The target was a CULT domain-containing protein from unclassified Pseudomonadota.

Target sequence: MFLGFTETQKQQKTSRLKQKKRKRLFCRFCGSRISDMRYLTSVDGGSPNRVFRNPNGDLYEIITLSDCEGLQDTSPPILEETWFPGYPWVVLHCSSCLTHLGWRWENPGRIPSLFYGLIRERLEEKEN

Starting minibinder sequence: EYKRRLRELRDSDDPDARRFARILEDYEENPQDPPLANNPEKFERFLERVVEFFEELLRELRAQ

This is the structural model for those sequences.
């Protein structure tokens, strides 16, 4: 989501951002197409690139995206220990090589109603 | 019971079941990836929920 622009500036800004953010995102281990930087989205007003700590103390650099493909759901929705209060998480693995790539958060009663968080170091970023 | 269910998935002649067993084995080998890894009881419950989730998916696939 982009904020704070007039209609004309939104159109021009969106075009320039799509050109600069047209880095495709692939699974680093098998090369499967996963997403594109143009789908970067802000959640709760935060940066679409954030670092989270799991309960074990491990750090994950996450990019949040509005759309992804090539992913297999590998858990039911779980609310426990979620990084985004009110959003259950579902674990996602690469459909091709089964590498753990991140999570999807989904709550139909909220905006956004769905977003992905992918582990940046497990992705390969390639310019178009 | 969890270990028995995992073994049944791993030994299944259904390739989807074997794929799911591989995911469960990955969770066991890399427990720090799921957010619950540092709590053994919560992690065990997580694995039980995942195996149940996979068994339900297999039932849905077979019913179609």
């Amino acid at each position: 989501m982009f904020l704070g622009f007039t209609e004309t500036q939104k159109q021009q800004k969106t075009s320039r951002l799509k050109q600069k953010k047209r880095k495709r995102l692939f699974c680093r281990f098998c090369g499967s197409r996963i997403s594109d930087m143009r789908y970067l989205t802000s959640v709760d007003g935060g940066s679409p690139n954030r670092v989270f700590r799991n309960p074990n103390g491990d750090l994950y650099e996450i990019i949040t995206l509005s759309d992804c493909e090539g992913l297999q759901d590998t858990s039911p929705p779980i609310l426990e220990e979620t990084w985004f209060p009110g959003y259950p998480w579902v674990v996602l693995h690469c459909s091709s090589c089964l590498t753990h790539l991140g999570w999807r958060w989904e709550n139909p009663g909220r905006i956004p109603s769905l977003f992905y968080g992918l582990i940046r170091e497990r992705l390969e970023e390639k310019e178009n | 019971e969890y270990k028995r269910r995992l073994r049944e998935l791993r030994d299944s002649d259904d390739p989807d079941a074997r794929r799911f067993a591989r995911i469960l084995e990955d969770y066991e080998e890399n427990p720090q990836d799921p957010p619950l890894a540092n709590n053994p009881e919560k992690f065990e419950r997580f694995l039980e929920r995942v195996v149940e989730f996979f068994e339900e998916l297999l039932r849905e696939l077979r019913a179609q």

Nothing here was measured: every structure was predicted, and every statement about binding was inferred from those predictions.

## Round 1: F54L

The F54L substitution underperformed the starting design in silico. Phe54, in the binder's third helix, had rested against target Thr74, which leucine only grazed. Binder Arg49 also lost its hydrogen bond to the backbone of target Pro77. Leucine is hydrophobic too, so the position probably needed the reach and flat face of the ring. The starting design remained the parent sequence, the best so far and the basis for the next round.

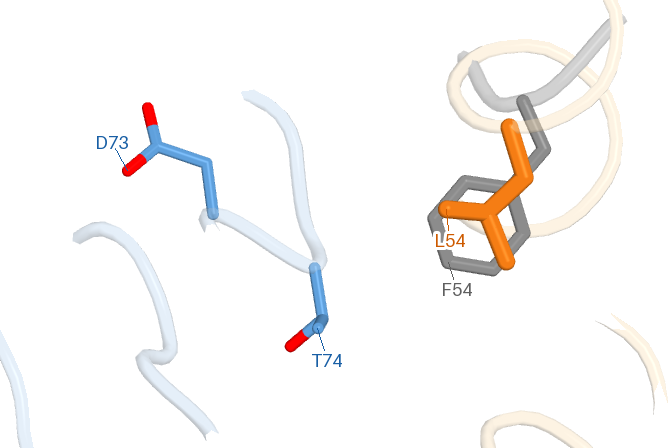
F54L beside target Asp73 and Thr74, with the old side chain in gray, the new one in orange and target residues in blue. Here and below, any dashes link polar atoms that lie close in one sampled model; only those that persist from model to model count as bonds in the text.

## Round 2: F54M

With F54M, the design was expected to be a much weaker binder than the parent sequence. No reliable bound arrangement emerged, so methionine's contacts could not be assessed. Methionine is long but flexible, and its rejection alongside leucine suggested that a rigid aromatic ring suited the site beside target Thr74.

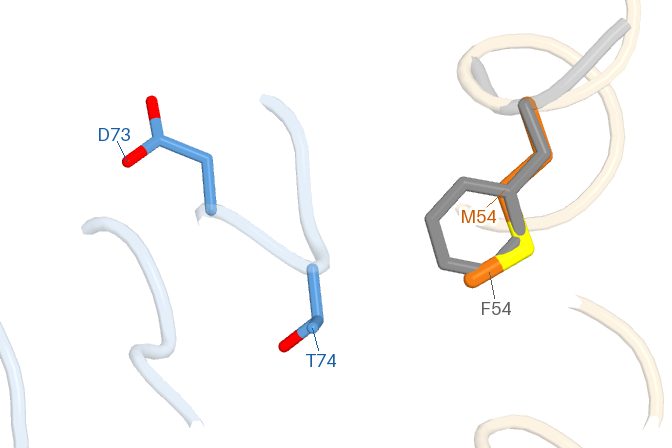
F54M near target Asp73 and Thr74.

## Round 3: Y27D

Y27D underperformed by a wide margin in silico and was discarded. Tyr27, in the binder's second helix, had hydrogen-bonded to both the backbone and the side chain of target Thr74 while lying against Val91 and His93 on the target's strands. The variant could not be placed with confidence. Aspartate was probably too short to reach the same partners, and it offered a charge where that surface had met a ring.

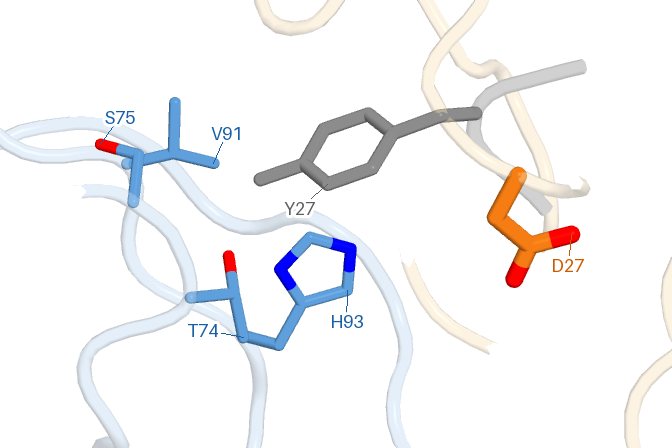
Y27D with target Thr74, Ser75, Val91 and His93.

## Round 4: F53V

A far weaker binder was expected from F53V, and the parent sequence stood. In the binder's third helix, Phe53 had spread across target Asp73, Thr74, Ser75 and Pro76, where a strand runs into a loop. With valine, the predicted complex became uncertain. A small, branched side chain presumably could not cover this stretch, and valine also fits helices relatively poorly.

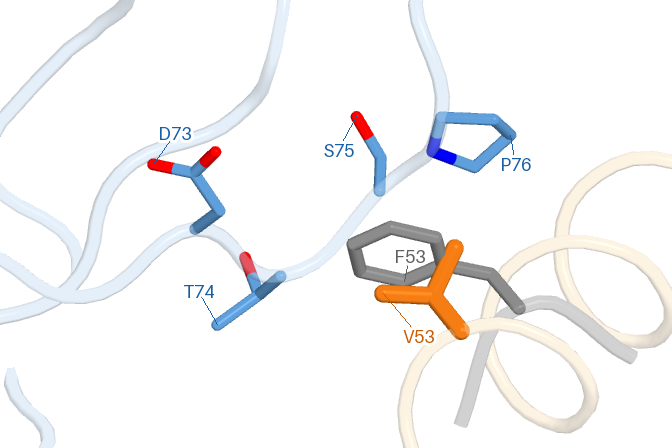
F53V alongside target Asp73, Thr74, Ser75 and Pro76.

## Round 5: Q32E

The Q32E variant underperformed severely in silico and was set aside. Gln32, in the binder's loop between the second and third helices, had used its backbone to hydrogen-bond with target Asn54 and Tyr60, and it also leaned on target Asp58. The variant yielded no trustworthy binding geometry. Glutamate has nearly the same shape as glutamine, so a negative charge close to Asp58 was a plausible cause.

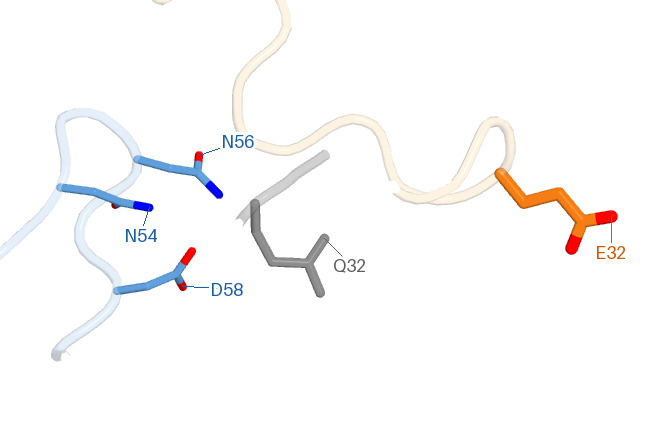
Q32E near target Asn54, Asn56 and Asp58, with the variant superimposed on the earlier design's pose.

## Round 6: N38D

N38D performed about as well as the parent sequence in silico and was not adopted. Asn38, in the binder's loop, had touched target Pro55 and Asn56 and hydrogen-bonded to the Pro55 backbone. Aspartate kept the packing but lost the bond, as befits a side chain that lacks an amide donor. That bond apparently contributed little.

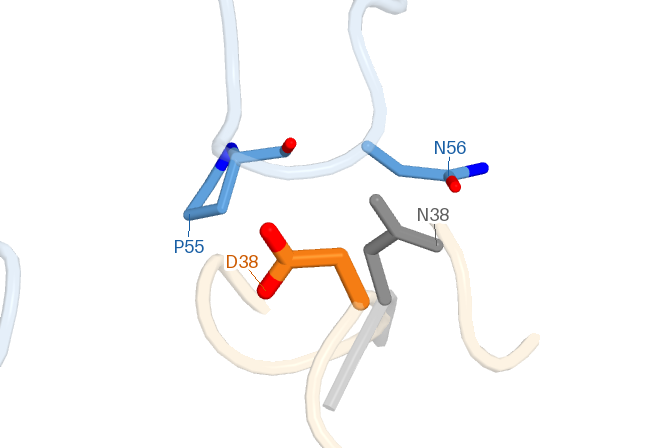
N38D next to target Pro55 and Asn56.

## Round 7: F53N

After F53N, the design was expected to be a much weaker binder, so the phenylalanine stayed. As with valine, no dependable complex was predicted. Neither a small hydrophobic side chain nor a small polar one had replaced binder Phe53, which pointed to a need for broad coverage of target Asp73 through Pro76.

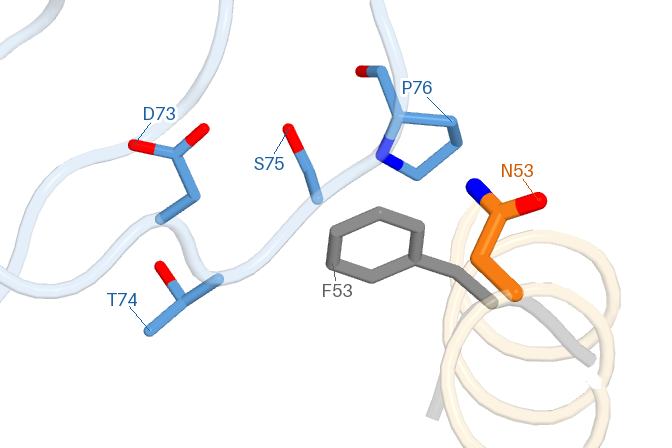
F53N by target Asp73, Thr74, Ser75 and Pro76, with the variant overlaid on the earlier design's pose.

## Round 8: L57K

L57K outperformed the parent sequence in silico. Neither leucine nor lysine at this position in the binder's third helix made lasting contact with the target, although binder Arg49 newly packed against target Ile78. The contacts did not clearly explain the gain. Lysine may have suited a solvent-facing site better or subtly shifted the helix. The L57K design became the new parent sequence.

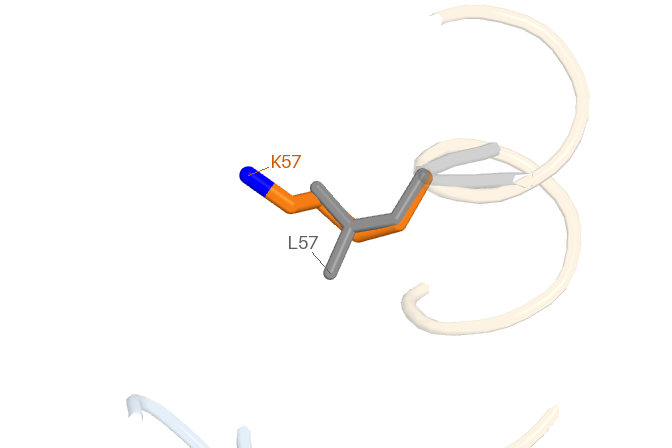
L57K, with no target residue close enough to be drawn.

## Round 9: R22M

With R22M, the design was expected to be neither a stronger nor a weaker binder. Arg22, in the binder's second helix, had lain against target Leu98, and methionine did the same. The contact probably relied on the hydrocarbon stem of arginine, which methionine can mimic, and had little use for the charge. Arginine was retained.

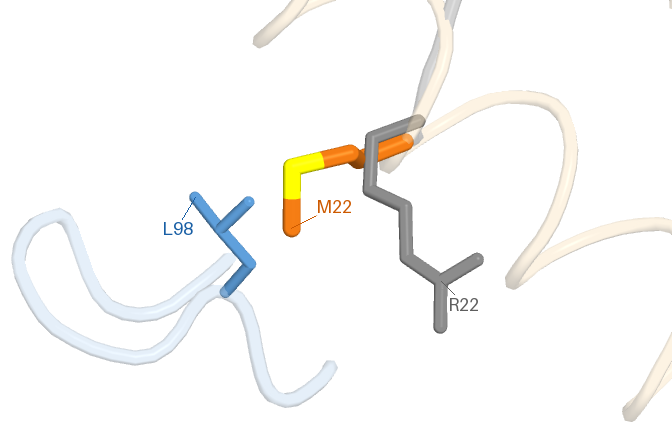
R22M against target Leu98.

## Round 10: P34Y

A stronger binder was expected from P34Y. Pro34, in the binder's loop, had merely brushed target Asn54, whereas tyrosine settled against target Val91 and His100. Elsewhere, binder Phe46 gave up its contact with Val91, and binder Arg49 lost its hydrogen bond to the target's Pro77 backbone. A large ring reaching both a hydrophobic side chain and a histidine apparently outweighed those losses. The parent sequence now carried L57K+P34Y.

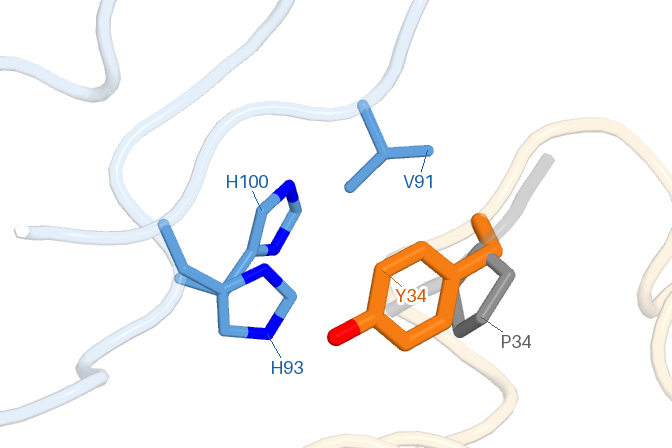
P34Y among target Val91, His93 and His100.

## Round 11: Q32E

Repeated on the updated parent sequence, Q32E underperformed in silico, though less severely than before. Here binder Gln32 had made only glancing contact with target Asn54, Pro55, Asn56 and Tyr60. Glutamate formed backbone hydrogen bonds to Asn54 and Tyr60 and packed against Asn56, while binder Asp33 gained packing and a hydrogen bond with target His100.

These added contacts did not account for the result. A charge penalty near target Asp58 would fit both attempts, but remained an inference. Glutamine was kept.

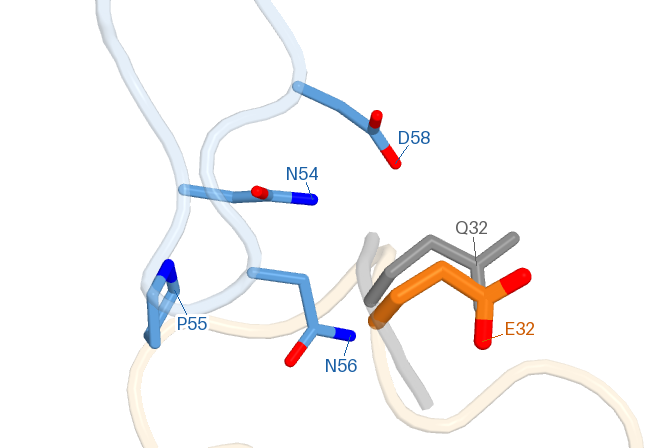
Q32E with target Asn54, Pro55, Asn56 and Asp58.

## Round 12: I23Y

I23Y was expected to give a far weaker binder and was rejected. Ile23, in the binder's second helix, had nestled among target Thr74, His93 and Leu98. Tyrosine kept these neighbors and extended to target Gln72, but binder Arg19 lost its own hydrogen bond to Gln72. The larger side chain probably crowded a site that isoleucine already filled, so touching more of the target did not mean fitting it better.

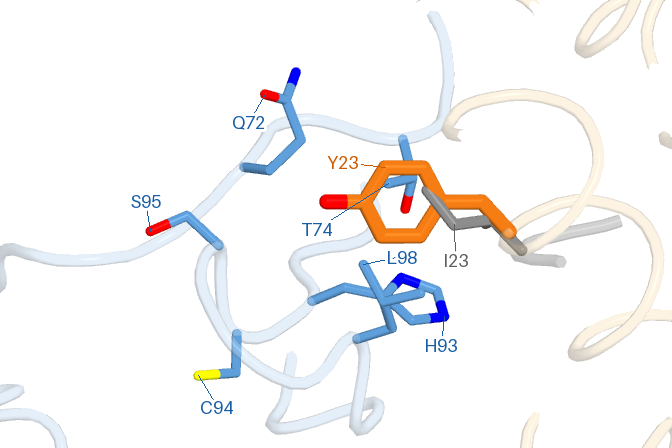
I23Y surrounded by target Gln72, Thr74, His93, Cys94, Ser95 and Leu98.

## Round 13: D26N

The D26N substitution underperformed heavily in silico, leaving the parent sequence unchanged. Asp26, in the binder's second helix, had hydrogen-bonded to target His93. Asparagine did so too, and binder Asp33 gained packing against target His100, so the contacts alone left the drop unexplained. The negative charge may have mattered, since a carboxylate generally accepts a stronger hydrogen bond from histidine than a neutral amide does.

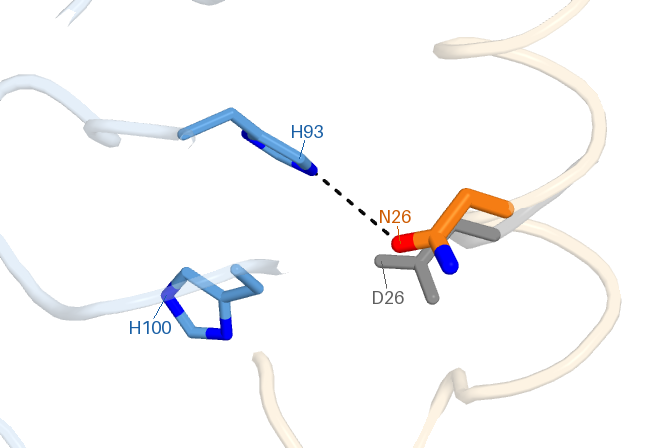
D26N near target His93 and His100.

## Round 14: L36F

With L36F, the design was expected to be a stronger binder. Leu36, in the binder's loop, had touched target Glu80, Glu81 and Trp89; phenylalanine kept Glu80 and Trp89. Binder Tyr27 gained packing on target Thr74, and binder Asp33 gained packing on target Tyr60 and a hydrogen bond to His100. In exchange, binder Lys42 lost its packing on target Glu80 and its salt bridge to Glu81, and binder Phe46 left target Ser75.

Pairing an aromatic ring with the tryptophan may have seated the loop more favorably. L36F joined L57K and P34Y in the parent sequence.

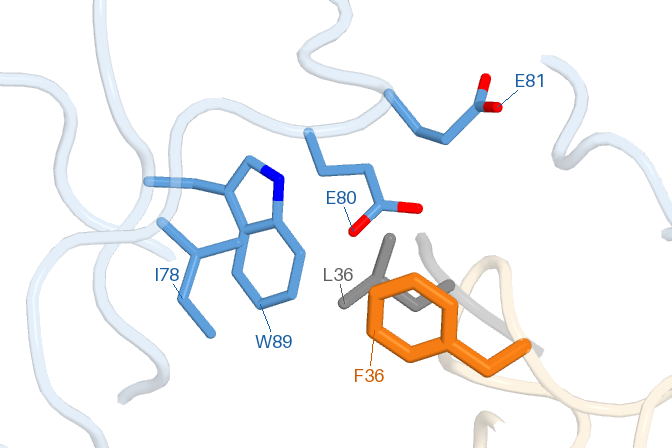
L36F with target Ile78, Glu80, Glu81 and Trp89.

## Round 15: N38V

N38V roughly matched the parent sequence in silico and was not carried forward. By this stage binder Asn38 simply rested against target Asn56, and valine preserved that contact. Together with the earlier aspartate result, this suggested a permissive position where modest side chains served equally, whether polar, charged or hydrophobic.

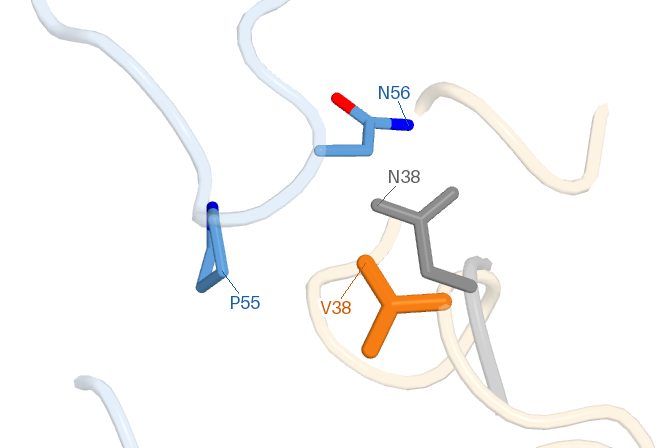
N38V beside target Pro55 and Asn56.

## Round 16: Y27W

The Y27W variant was expected to be a much weaker binder, and tyrosine was retained. Tryptophan still lay against target Val91 and His93 and formed a hydrogen bond to His93, but it lost all of tyrosine's bonding and packing with target Thr74. Binder Asp26 lost its own bond to His93, and binder Asp33 and Tyr34 lost packing on target Tyr60 and Val91, respectively. Binder Phe36 did gain contact with target Glu81.

The bulkier ring seemed to disturb its neighbors. Taken with Y27D, the result suggested that the site required both the dimensions of tyrosine and its hydroxyl group.

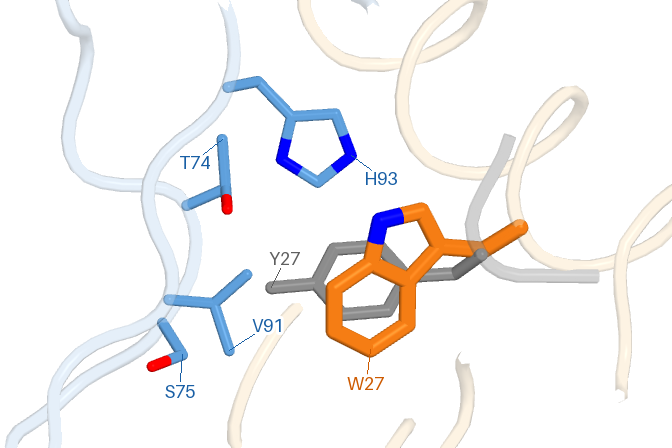
Y27W with target Thr74, Ser75, Val91 and His93.

## Round 17: R22M

Applied to the current parent sequence, R22M again performed about equally in silico and was left out. Methionine took over arginine's packing against target Leu98, while binder Pro35 lost contact with target Pro55 at no evident cost. In both backgrounds, a long nonpolar segment at binder position 22 appeared sufficient.

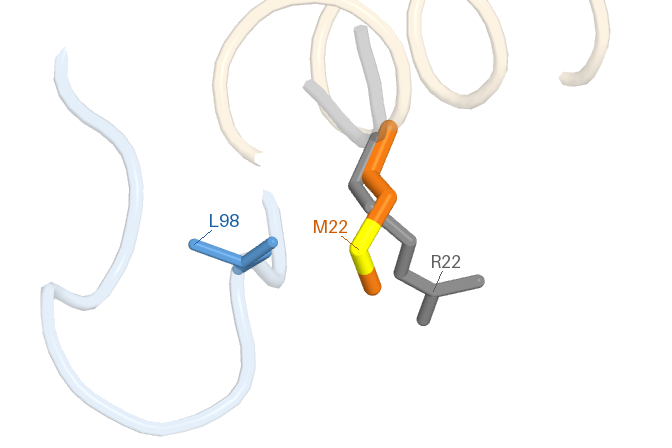
R22M next to target Leu98.

## The resulting design

The best design carried P34Y+L36F+L57K. It was expected to be a far stronger binder than the starting design, and its interface was predicted with confidence.

Final sequence: EYKRRLRELRDSDDPDARRFARILEDYEENPQDYPFANNPEKFERFLERVVEFFEEKLRELRAQ

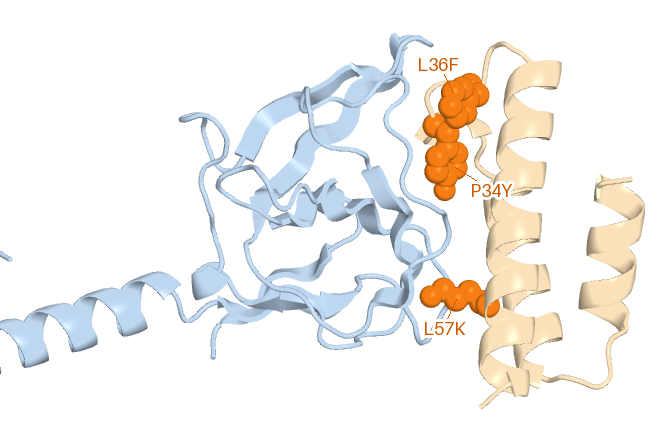
The whole final complex, with the target in pale blue, the binder in pale orange and the side chains that differ from the start as orange spheres.

## What the predictions favored

Along the binder's second helix, the predictions favored a close fit around target Thr74, His93 and Leu98. This meant a compact hydrophobic side chain at Ile23, a carboxylate at Asp26 facing His93, and Tyr27 with its hydroxyl toward Thr74. In the third helix, they favored aromatic rings at Phe53, covering target Asp73 through Pro76, and at Phe54, meeting Thr74. Lysine was preferred to leucine at binder position 57, away from the interface, for reasons that stayed uncertain.

The binder's loop offered room for added rings, with Tyr34 against target Val91 and His100, and Phe36 against target Trp89 and Glu80. Binder positions 22 and 38 tolerated the alternatives tried. Other binder residues supported the final interface but were never varied: Arg19 hydrogen-bonded to target Gln72 and Ser95, Asp33 and Lys42 formed salt bridges with target Arg122 and Glu80, and Pro35 and Phe46 lay against target Trp89.

The predictions argued against replacing the rings at binder positions 27, 53 and 54 with smaller or more flexible side chains, adding bulk at 23 or 27, neutralizing Asp26, or placing a negative charge at 32 near target Asp58. Overall, they favored aromatic side chains where the target had space for them, provided the hydrogen bonds around its Thr74 and His93 were preserved.